Substitutions in a minibinder against a PemK/MazF family toxin

A tryptophan in a loop near the target's C terminus was the most distinctive residue of this site, with several binder helices meeting around it. The target was a type II toxin-antitoxin system PemK/MazF family toxin, and the design was an 80-residue helical minibinder. Nothing was measured: all structures and binding effects are computational predictions.

Target sequence: MTSSLPRPDQITQGQIVWLSMDPTQGREQAKHRPHLVLSLPPTHRATHILTGVPLTSTDRGWPMHVQWSPGSFAMCEQVRSFAYQRITKVEPDVHDVSAILRTVDMLWGRGTP

Starting binder: SFEERREFQRKMLEAAAREGNSSLSEAEIERAAERIAELLEAGDAERAKAELRRLLEEAGALSPEEIDQLIGAIDNLLSQ

A model of the two together, with the target as the first chain:
Amino acid sequence: MTSSLPRPDQITQGQIVWLSMDPTQGREQAKHRPHLVLSLPPTHRATHILTGVPLTSTDRGWPMHVQWSPGSFAMCEQVRSFAYQRITKVEPDVHDVSAILRTVDMLWGRGTP
Amino acid sequence: SFEERREFQRKMLEAAAREGNSSLSEAEIERAAERIAELLEAGDAERAKAELRRLLEEAGALSPEEIDQLIGAIDNLLSQ
């Protein structure tokens, strides 16, 4: 991970990936935006598709906006899947996404944790 | 709990309806949130998903394509 992007199976749940987003339609983020990865490496290898939640520094007080670090919120209602090719940067740290996963599960998950 | 899930669904739908400048009433949102929570508690994720899709379409905050992408993302997470 020093000079090129990791392979799909080297990106794990809890890492931050950056996407170049074009706000051409809908409620998509207008700018290059970080996402916390929620999907797992076997899925990344098999499909070359990742699933994650976009991050924002804006606190709107919505129940779906989970503060995962000081000054940063995961917009769980905007969870999205994206092609590995859209990724422009992968940060090496792995963060605890358990609160985010619970929130996504509350939307229409497998049941109460 | 069922009550926590129902309230979460209500708040989510309320935010979506506000963002989309929807004519959905508070009563419609409350009924939908309760129905979705009931379906999820029963393990009927497919019907819960269908109901949520219907409500998001009525709320108008997301295009049909964005709703498909959101539903697909949830499907991906549930299948792993």

Initially, the binder's Leu40, Leu52, Leu70 and Ile74 surrounded that tryptophan, Trp108. In binder helix 1, Phe8 and Met12 lay against target Met64 and Leu107, while Arg5 formed a salt bridge with target Asp105. Helix 4 crossed target Val79, Arg80 and Ser81. Each variant was made from, and compared with, the best design so far, called the baseline.

1. Leu70 to Met changed a helix 4 residue that rested on target Trp108. Due to this substitution, the predicted interaction was reinforced, and the variant became the baseline. Met70 kept the tryptophan contact and added target Glu77 and Val79, while binder Lys49, Gln69 and Ile74 also gained contacts. The longer, flexible side chain probably spanned this patch better than branched leucine.

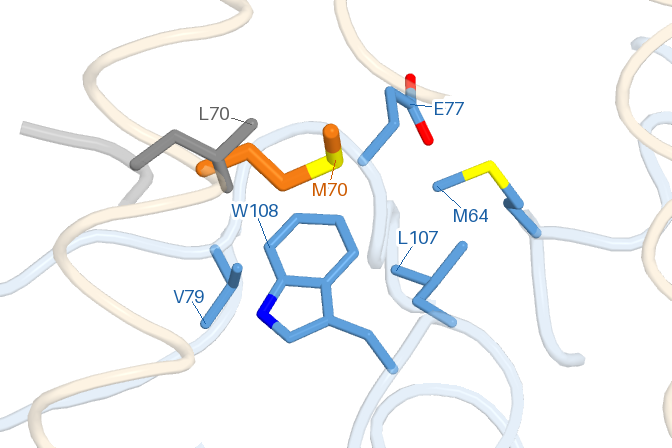
Leu70 to Met near target Glu77, Val79 and Trp108, with the old side chain gray, the new one orange and target residues blue. Each close-up shows one of several predicted models, with close polar atoms joined by dashes; the text counts only contacts that most of the models share.

2. Glu66 to Tyr replaced a helix 4 residue with no consistent target contact. Introducing it sharply decreased the predicted affinity, and it was dropped. The tyrosine found no lasting partner either, so the contacts did not explain the loss.

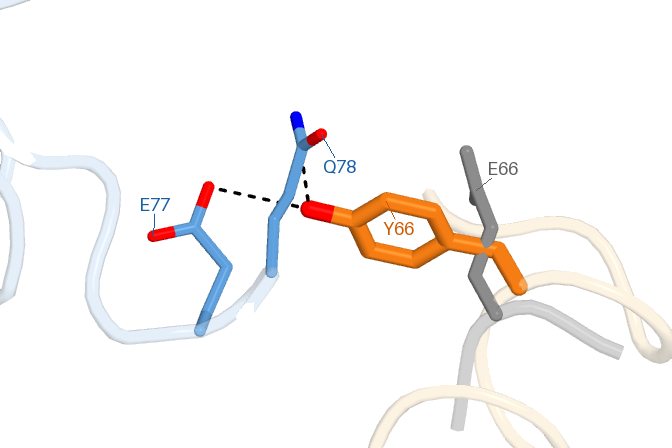
Glu66 to Tyr, with target Glu77 and Gln78.

3. Ala16 to Met was combined with Glu66 to Tyr. The alanine, in helix 1, only grazed target Trp62, and the glutamate had no regular partner. Basically, the pair pushed predicted binding nowhere, so the baseline stood. In a shifted pose, Met16 lay against target Trp62 and Met64, and Tyr66 hydrogen-bonded to target Glu77 and Gln78. Binder Arg5, Lys49 and Gln69 lost contacts, which may have offset the gains.

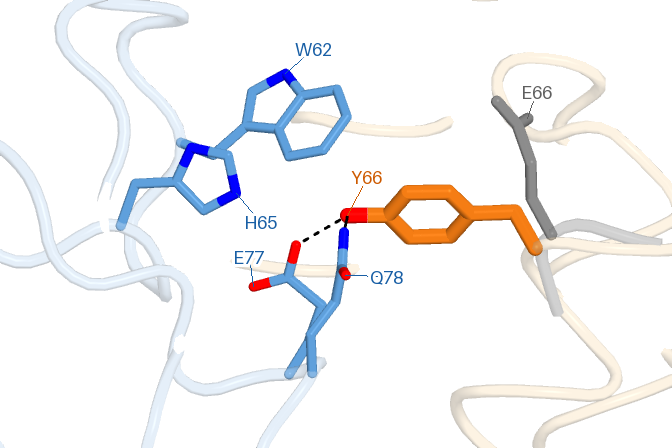
Glu66 to Tyr near target Trp62, Glu77 and Gln78, with the old binder laid onto the new pose.

4. Glu66 to Tyr came next with Ala73 to Ser. Of the old residues, only Ala73 sat steadily on the target, against Val79 and Arg80. Relative to the baseline, the pair was predicted to be detrimental and was not kept. The pose moved, with Tyr66 hydrogen-bonding to target Glu77 and Gln78, and Ser73 to the backbone of target Glu77 and Val79. Binder Gln9 lost its bond to the target Met106 backbone, among other changes, so the rearrangement perhaps cost more than it returned.

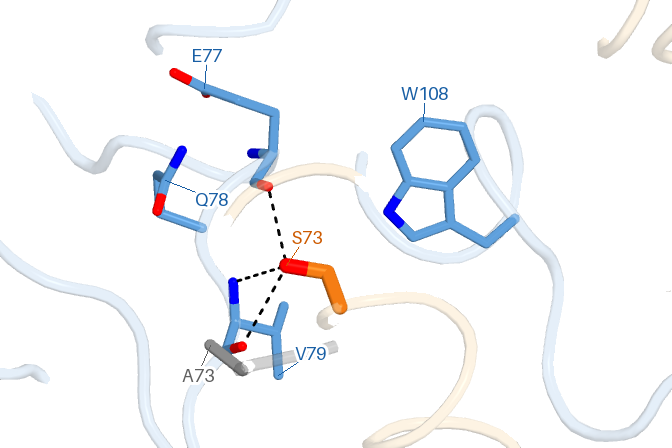
Ala73 to Ser near target Glu77, Val79 and Trp108, with the old binder superimposed on the new pose.

5. Ala73 to Ser alone added a hydroxyl where the methyl group met target Val79 and Arg80. Due to this substitution, the modelled interaction was undermined, and alanine stayed. Serine kept both contacts and even hydrogen-bonded to target Ser81. Plausibly, this bonding did not repay the cost of stripping water from the hydroxyl.

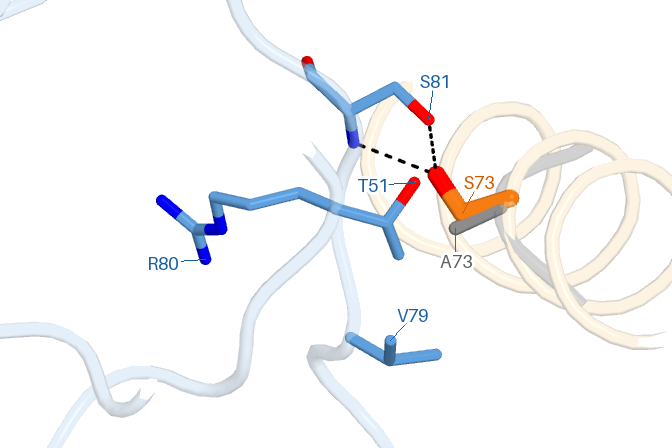
Ala73 to Ser, with target Val79, Arg80 and Ser81.

6. Gln9 to Tyr replaced a helix 1 residue that hydrogen-bonded to the backbone of target Met106 and Leu107. Introducing the tyrosine greatly decreased the computed affinity, and the variant was discarded. It could not be placed reliably on the target. A rigid ring probably could not reproduce the way the slender amide reached that backbone.

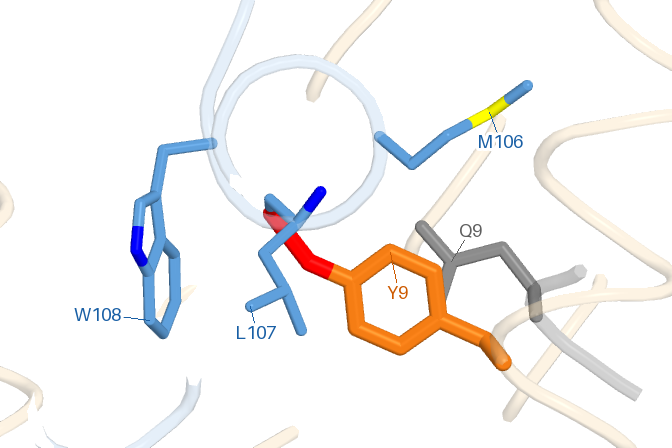
Gln9 to Tyr, with target Met106, Leu107 and Trp108.

7. Gln80 to Thr shortened the binder's last residue, which lay against target Ser39 and Leu40 and hydrogen-bonded to the target's Thr43 and Leu40 backbone. Basically, this pushed predicted binding far downward, so glutamine remained. No dependable pose emerged. Threonine is also polar, but was presumably too short to bridge the same partners.

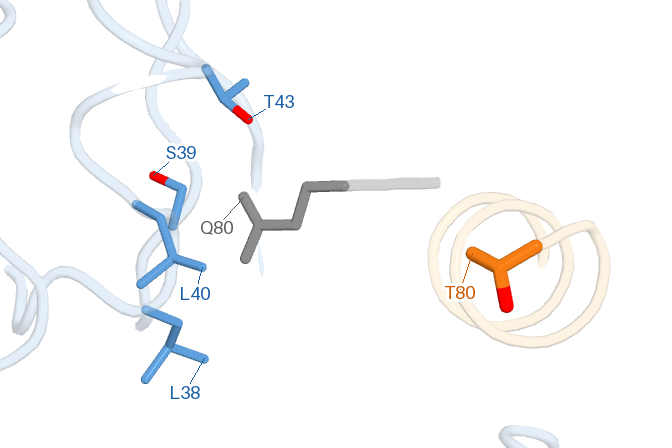
Gln80 to Thr near target Ser39, Leu40 and Thr43, with the variant laid onto the earlier pose.

8. Ala16 to Met alone enlarged the residue that brushed target Trp62. Relative to the baseline, it was predicted to be detrimental and was set aside. Met16 again reached target Trp62 and Met64, but binder Ile74 lost target Val79 and Val104, and binder Gln69 lost target Arg80. Extra bulk under helix 1 may have loosened the seating of helix 4.

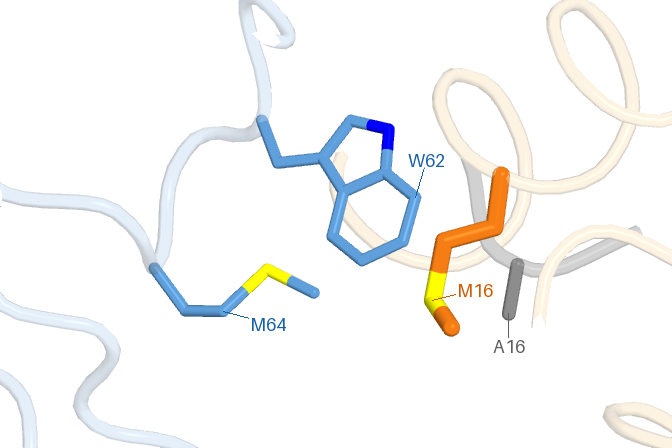
Ala16 to Met, with target Trp62 and Met64.

9. Glu19 to Val was paired with Gln69 to Trp. Glu19, in helix 1, formed a salt bridge with target Arg60 and touched target Trp62, while Gln69, in helix 4, leaned on target Arg80. Due to these substitutions, the predicted interaction was severely undermined, and neither was kept. The binder's placement was uncertain. The lost charge pair, the bulky indole or both could have been responsible.

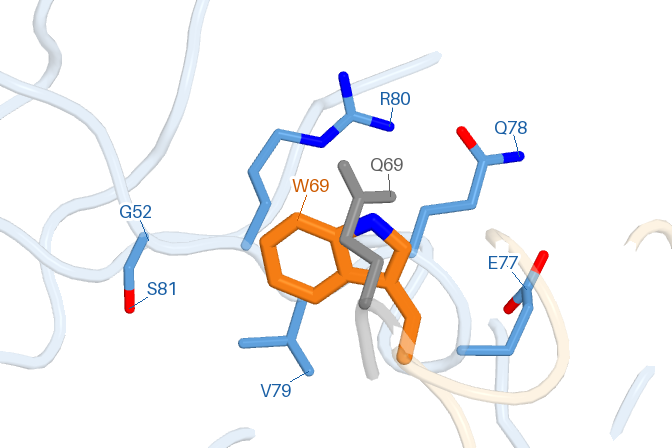
Gln69 to Trp near target Gln78, Val79 and Arg80, with the variant superimposed on the earlier pose.

10. Ile71 to Gly and Asn76 to Arg both altered helix 4, where Ile71 touched target Trp108 and Asn76 hydrogen-bonded to target Ser81. Introducing them increased the predicted affinity, and both joined Met70 in the baseline. Gly71 hardly reached the tryptophan, Arg76 lay against target Ile49, and binder Arg5 and Leu40 lost contacts. Arginine's reach or relief of crowding near the tryptophan might have helped, but the contacts gave no clear explanation, and neither substitution was tested alone.

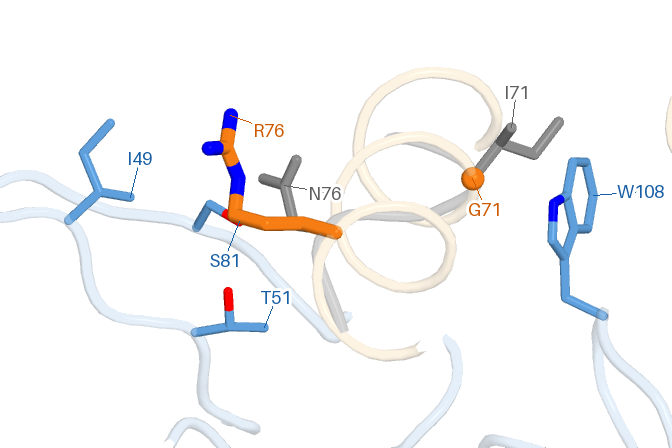
Asn76 to Arg and Ile71 to Gly, with target Ile49, Ser81 and Trp108.

11. Leu40 to Lys was combined with Met70 to Phe. Binder Leu40, in helix 2, now only skimmed target Trp108, Gly109 and Arg110, while Met70 contacted target Glu77, Val79 and Trp108. Basically, the pair pushed computed binding steeply downward and was dropped. No trustworthy pose was found. A charge beside the tryptophan, or a stiff ring replacing adaptable methionine, could each have disrupted the hydrophobic cluster.

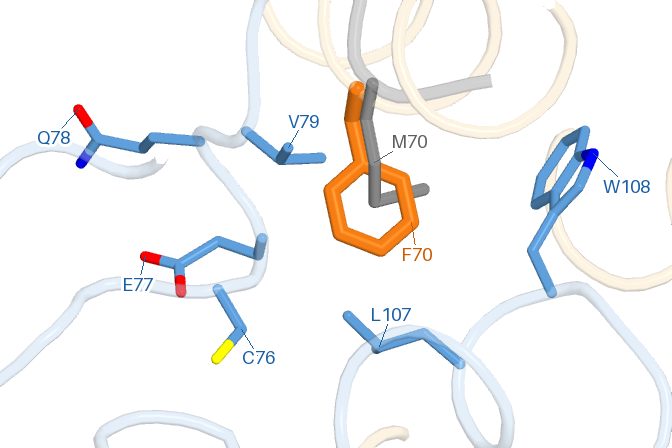
Met70 to Phe near target Glu77, Val79 and Trp108, with the variant laid onto the earlier pose.

12. Ala73 to Ser was tried on the updated baseline, where alanine still met target Val79 and Arg80. It was predicted to be detrimental here too, and alanine was retained. This time serine touched only target Ser81, without a hydrogen bond. That again suggested a polar group was poorly compensated at this spot.

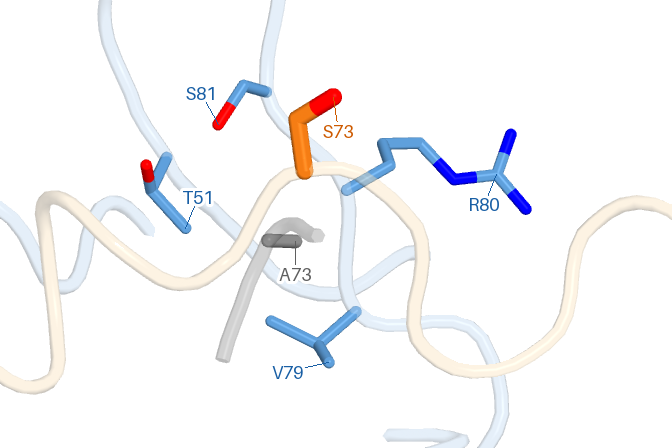
Ala73 to Ser, with target Thr51, Val79, Arg80 and Ser81.

13. Glu66 to Tyr also returned, with the glutamate still lacking a stable target contact. Due to this substitution, the modelled interaction was badly undermined, and the baseline stood. The variant had no reliable pose, and the contacts again left the cause unexplained.

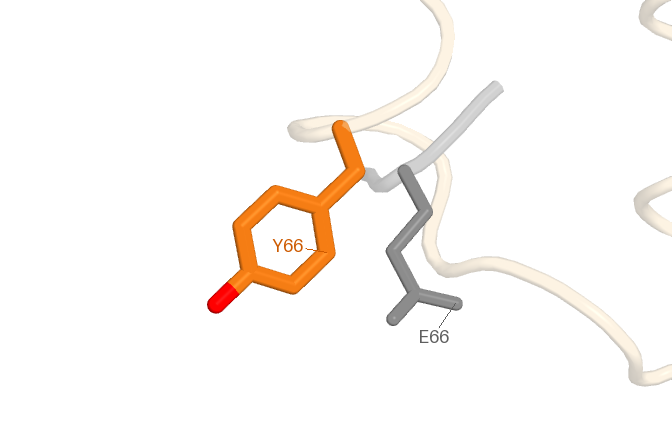
Glu66 to Tyr, with no target residue close enough to be drawn.

14. Leu40 to Phe enlarged the binder residue at the fringe of target Trp108, Gly109 and Arg110. Introducing it increased the predicted affinity, making this variant the baseline. Phe40 settled against target Trp108 and Gly109, and binder Arg5 regained its hydrogen bond to the target Met106 backbone. The larger aromatic side chain probably closed a gap that leucine had left.

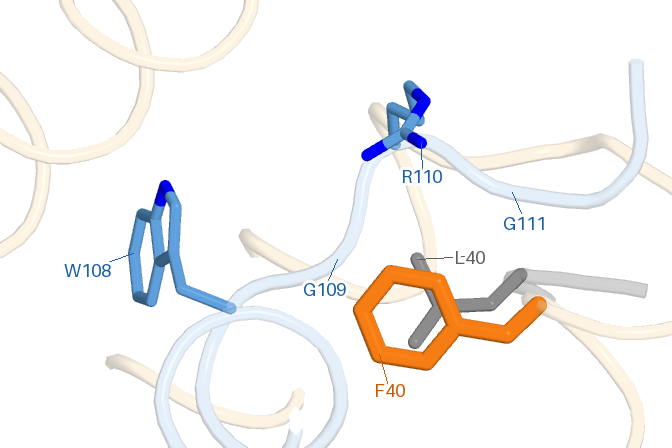
Binder Leu40 to Phe, with target Trp108, Gly109 and Arg110.

15. Leu78 to Tyr changed a helix 4 residue lying on target Gly109 and Arg110. Basically, it moved predicted binding almost nowhere, and leucine stayed. Tyrosine touched the same residues, suggesting that this edge had room for a ring but offered it nothing extra.

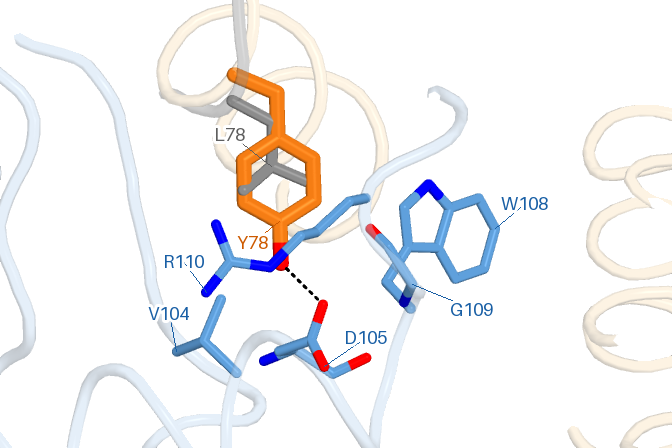
Leu78 to Tyr, with target Trp108, Gly109 and Arg110.

16. Leu62 to Phe came with Ile74 to Lys. Leu62, in a binder loop, touched target Glu77, and Ile74 sat among target Val79, Val104 and Trp108. Relative to the baseline, the pair was predicted to be highly detrimental and was rejected. The pose shifted, putting Phe62 on target Trp62 and Met64. Lys74 left both valines and formed a salt bridge with target Asp105, while binder Arg5, Gln9 and Met12 lost contacts. Placing a charge in a hydrophobic patch was a plausible cause, although the phenylalanine may have contributed.

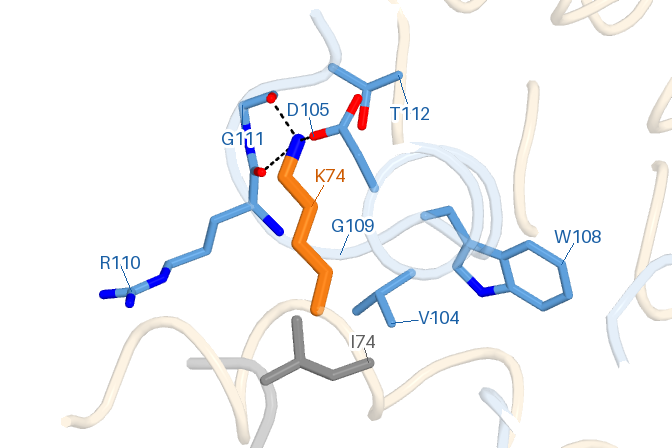
Ile74 to Lys, with target Val104, Asp105 and Trp108.

The best design was variant 14, carrying Leu40 to Phe, Leu70 to Met, Ile71 to Gly and Asn76 to Arg. It was predicted to bind far better than the starting design, with a confidently modelled interface.

Final binder: SFEERREFQRKMLEAAAREGNSSLSEAEIERAAERIAELFEAGDAERAKAELRRLLEEAGALSPEEIDQMGGAIDRLLSQ

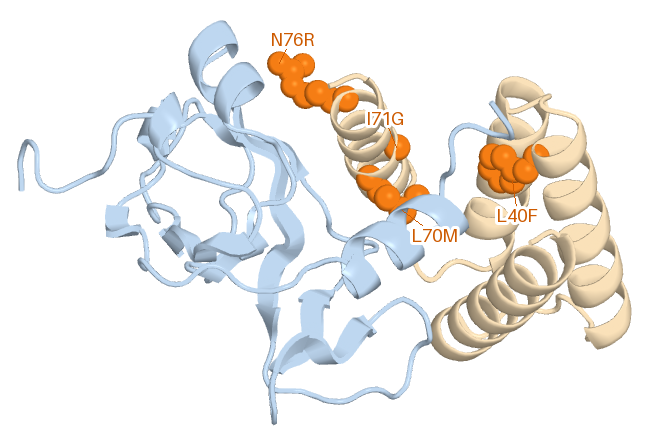
The final complex, with the target pale blue, the binder pale orange and side chains that differ from the start as orange spheres.

Overall, the predictions favored a hydrophobic enclosure for target Trp108: an aromatic ring at binder position 40 and flexible methionine at 70, alongside Leu52 and Ile74. Binder Phe8, Met12 and Leu77 supplied further nonpolar packing and Arg5 a salt bridge, though none was varied. The models also preferred long amides at binder positions 9 and 80 to reach the target backbone, and alanine over serine at 73. Gly71 and Arg76 were supported only as a pair, and Arg76 was not among the final contacts.

The predictions argued against tyrosine at binder position 9, threonine at 80, and either Tyr66 or Met16 alone. Less certainly, because the evidence came from paired substitutions, they discouraged lysines around the tryptophan and replacing binder Glu19 or Gln69 with hydrophobic residues. Of the single substitutions, those that extended nonpolar packing around target Trp108 fared best.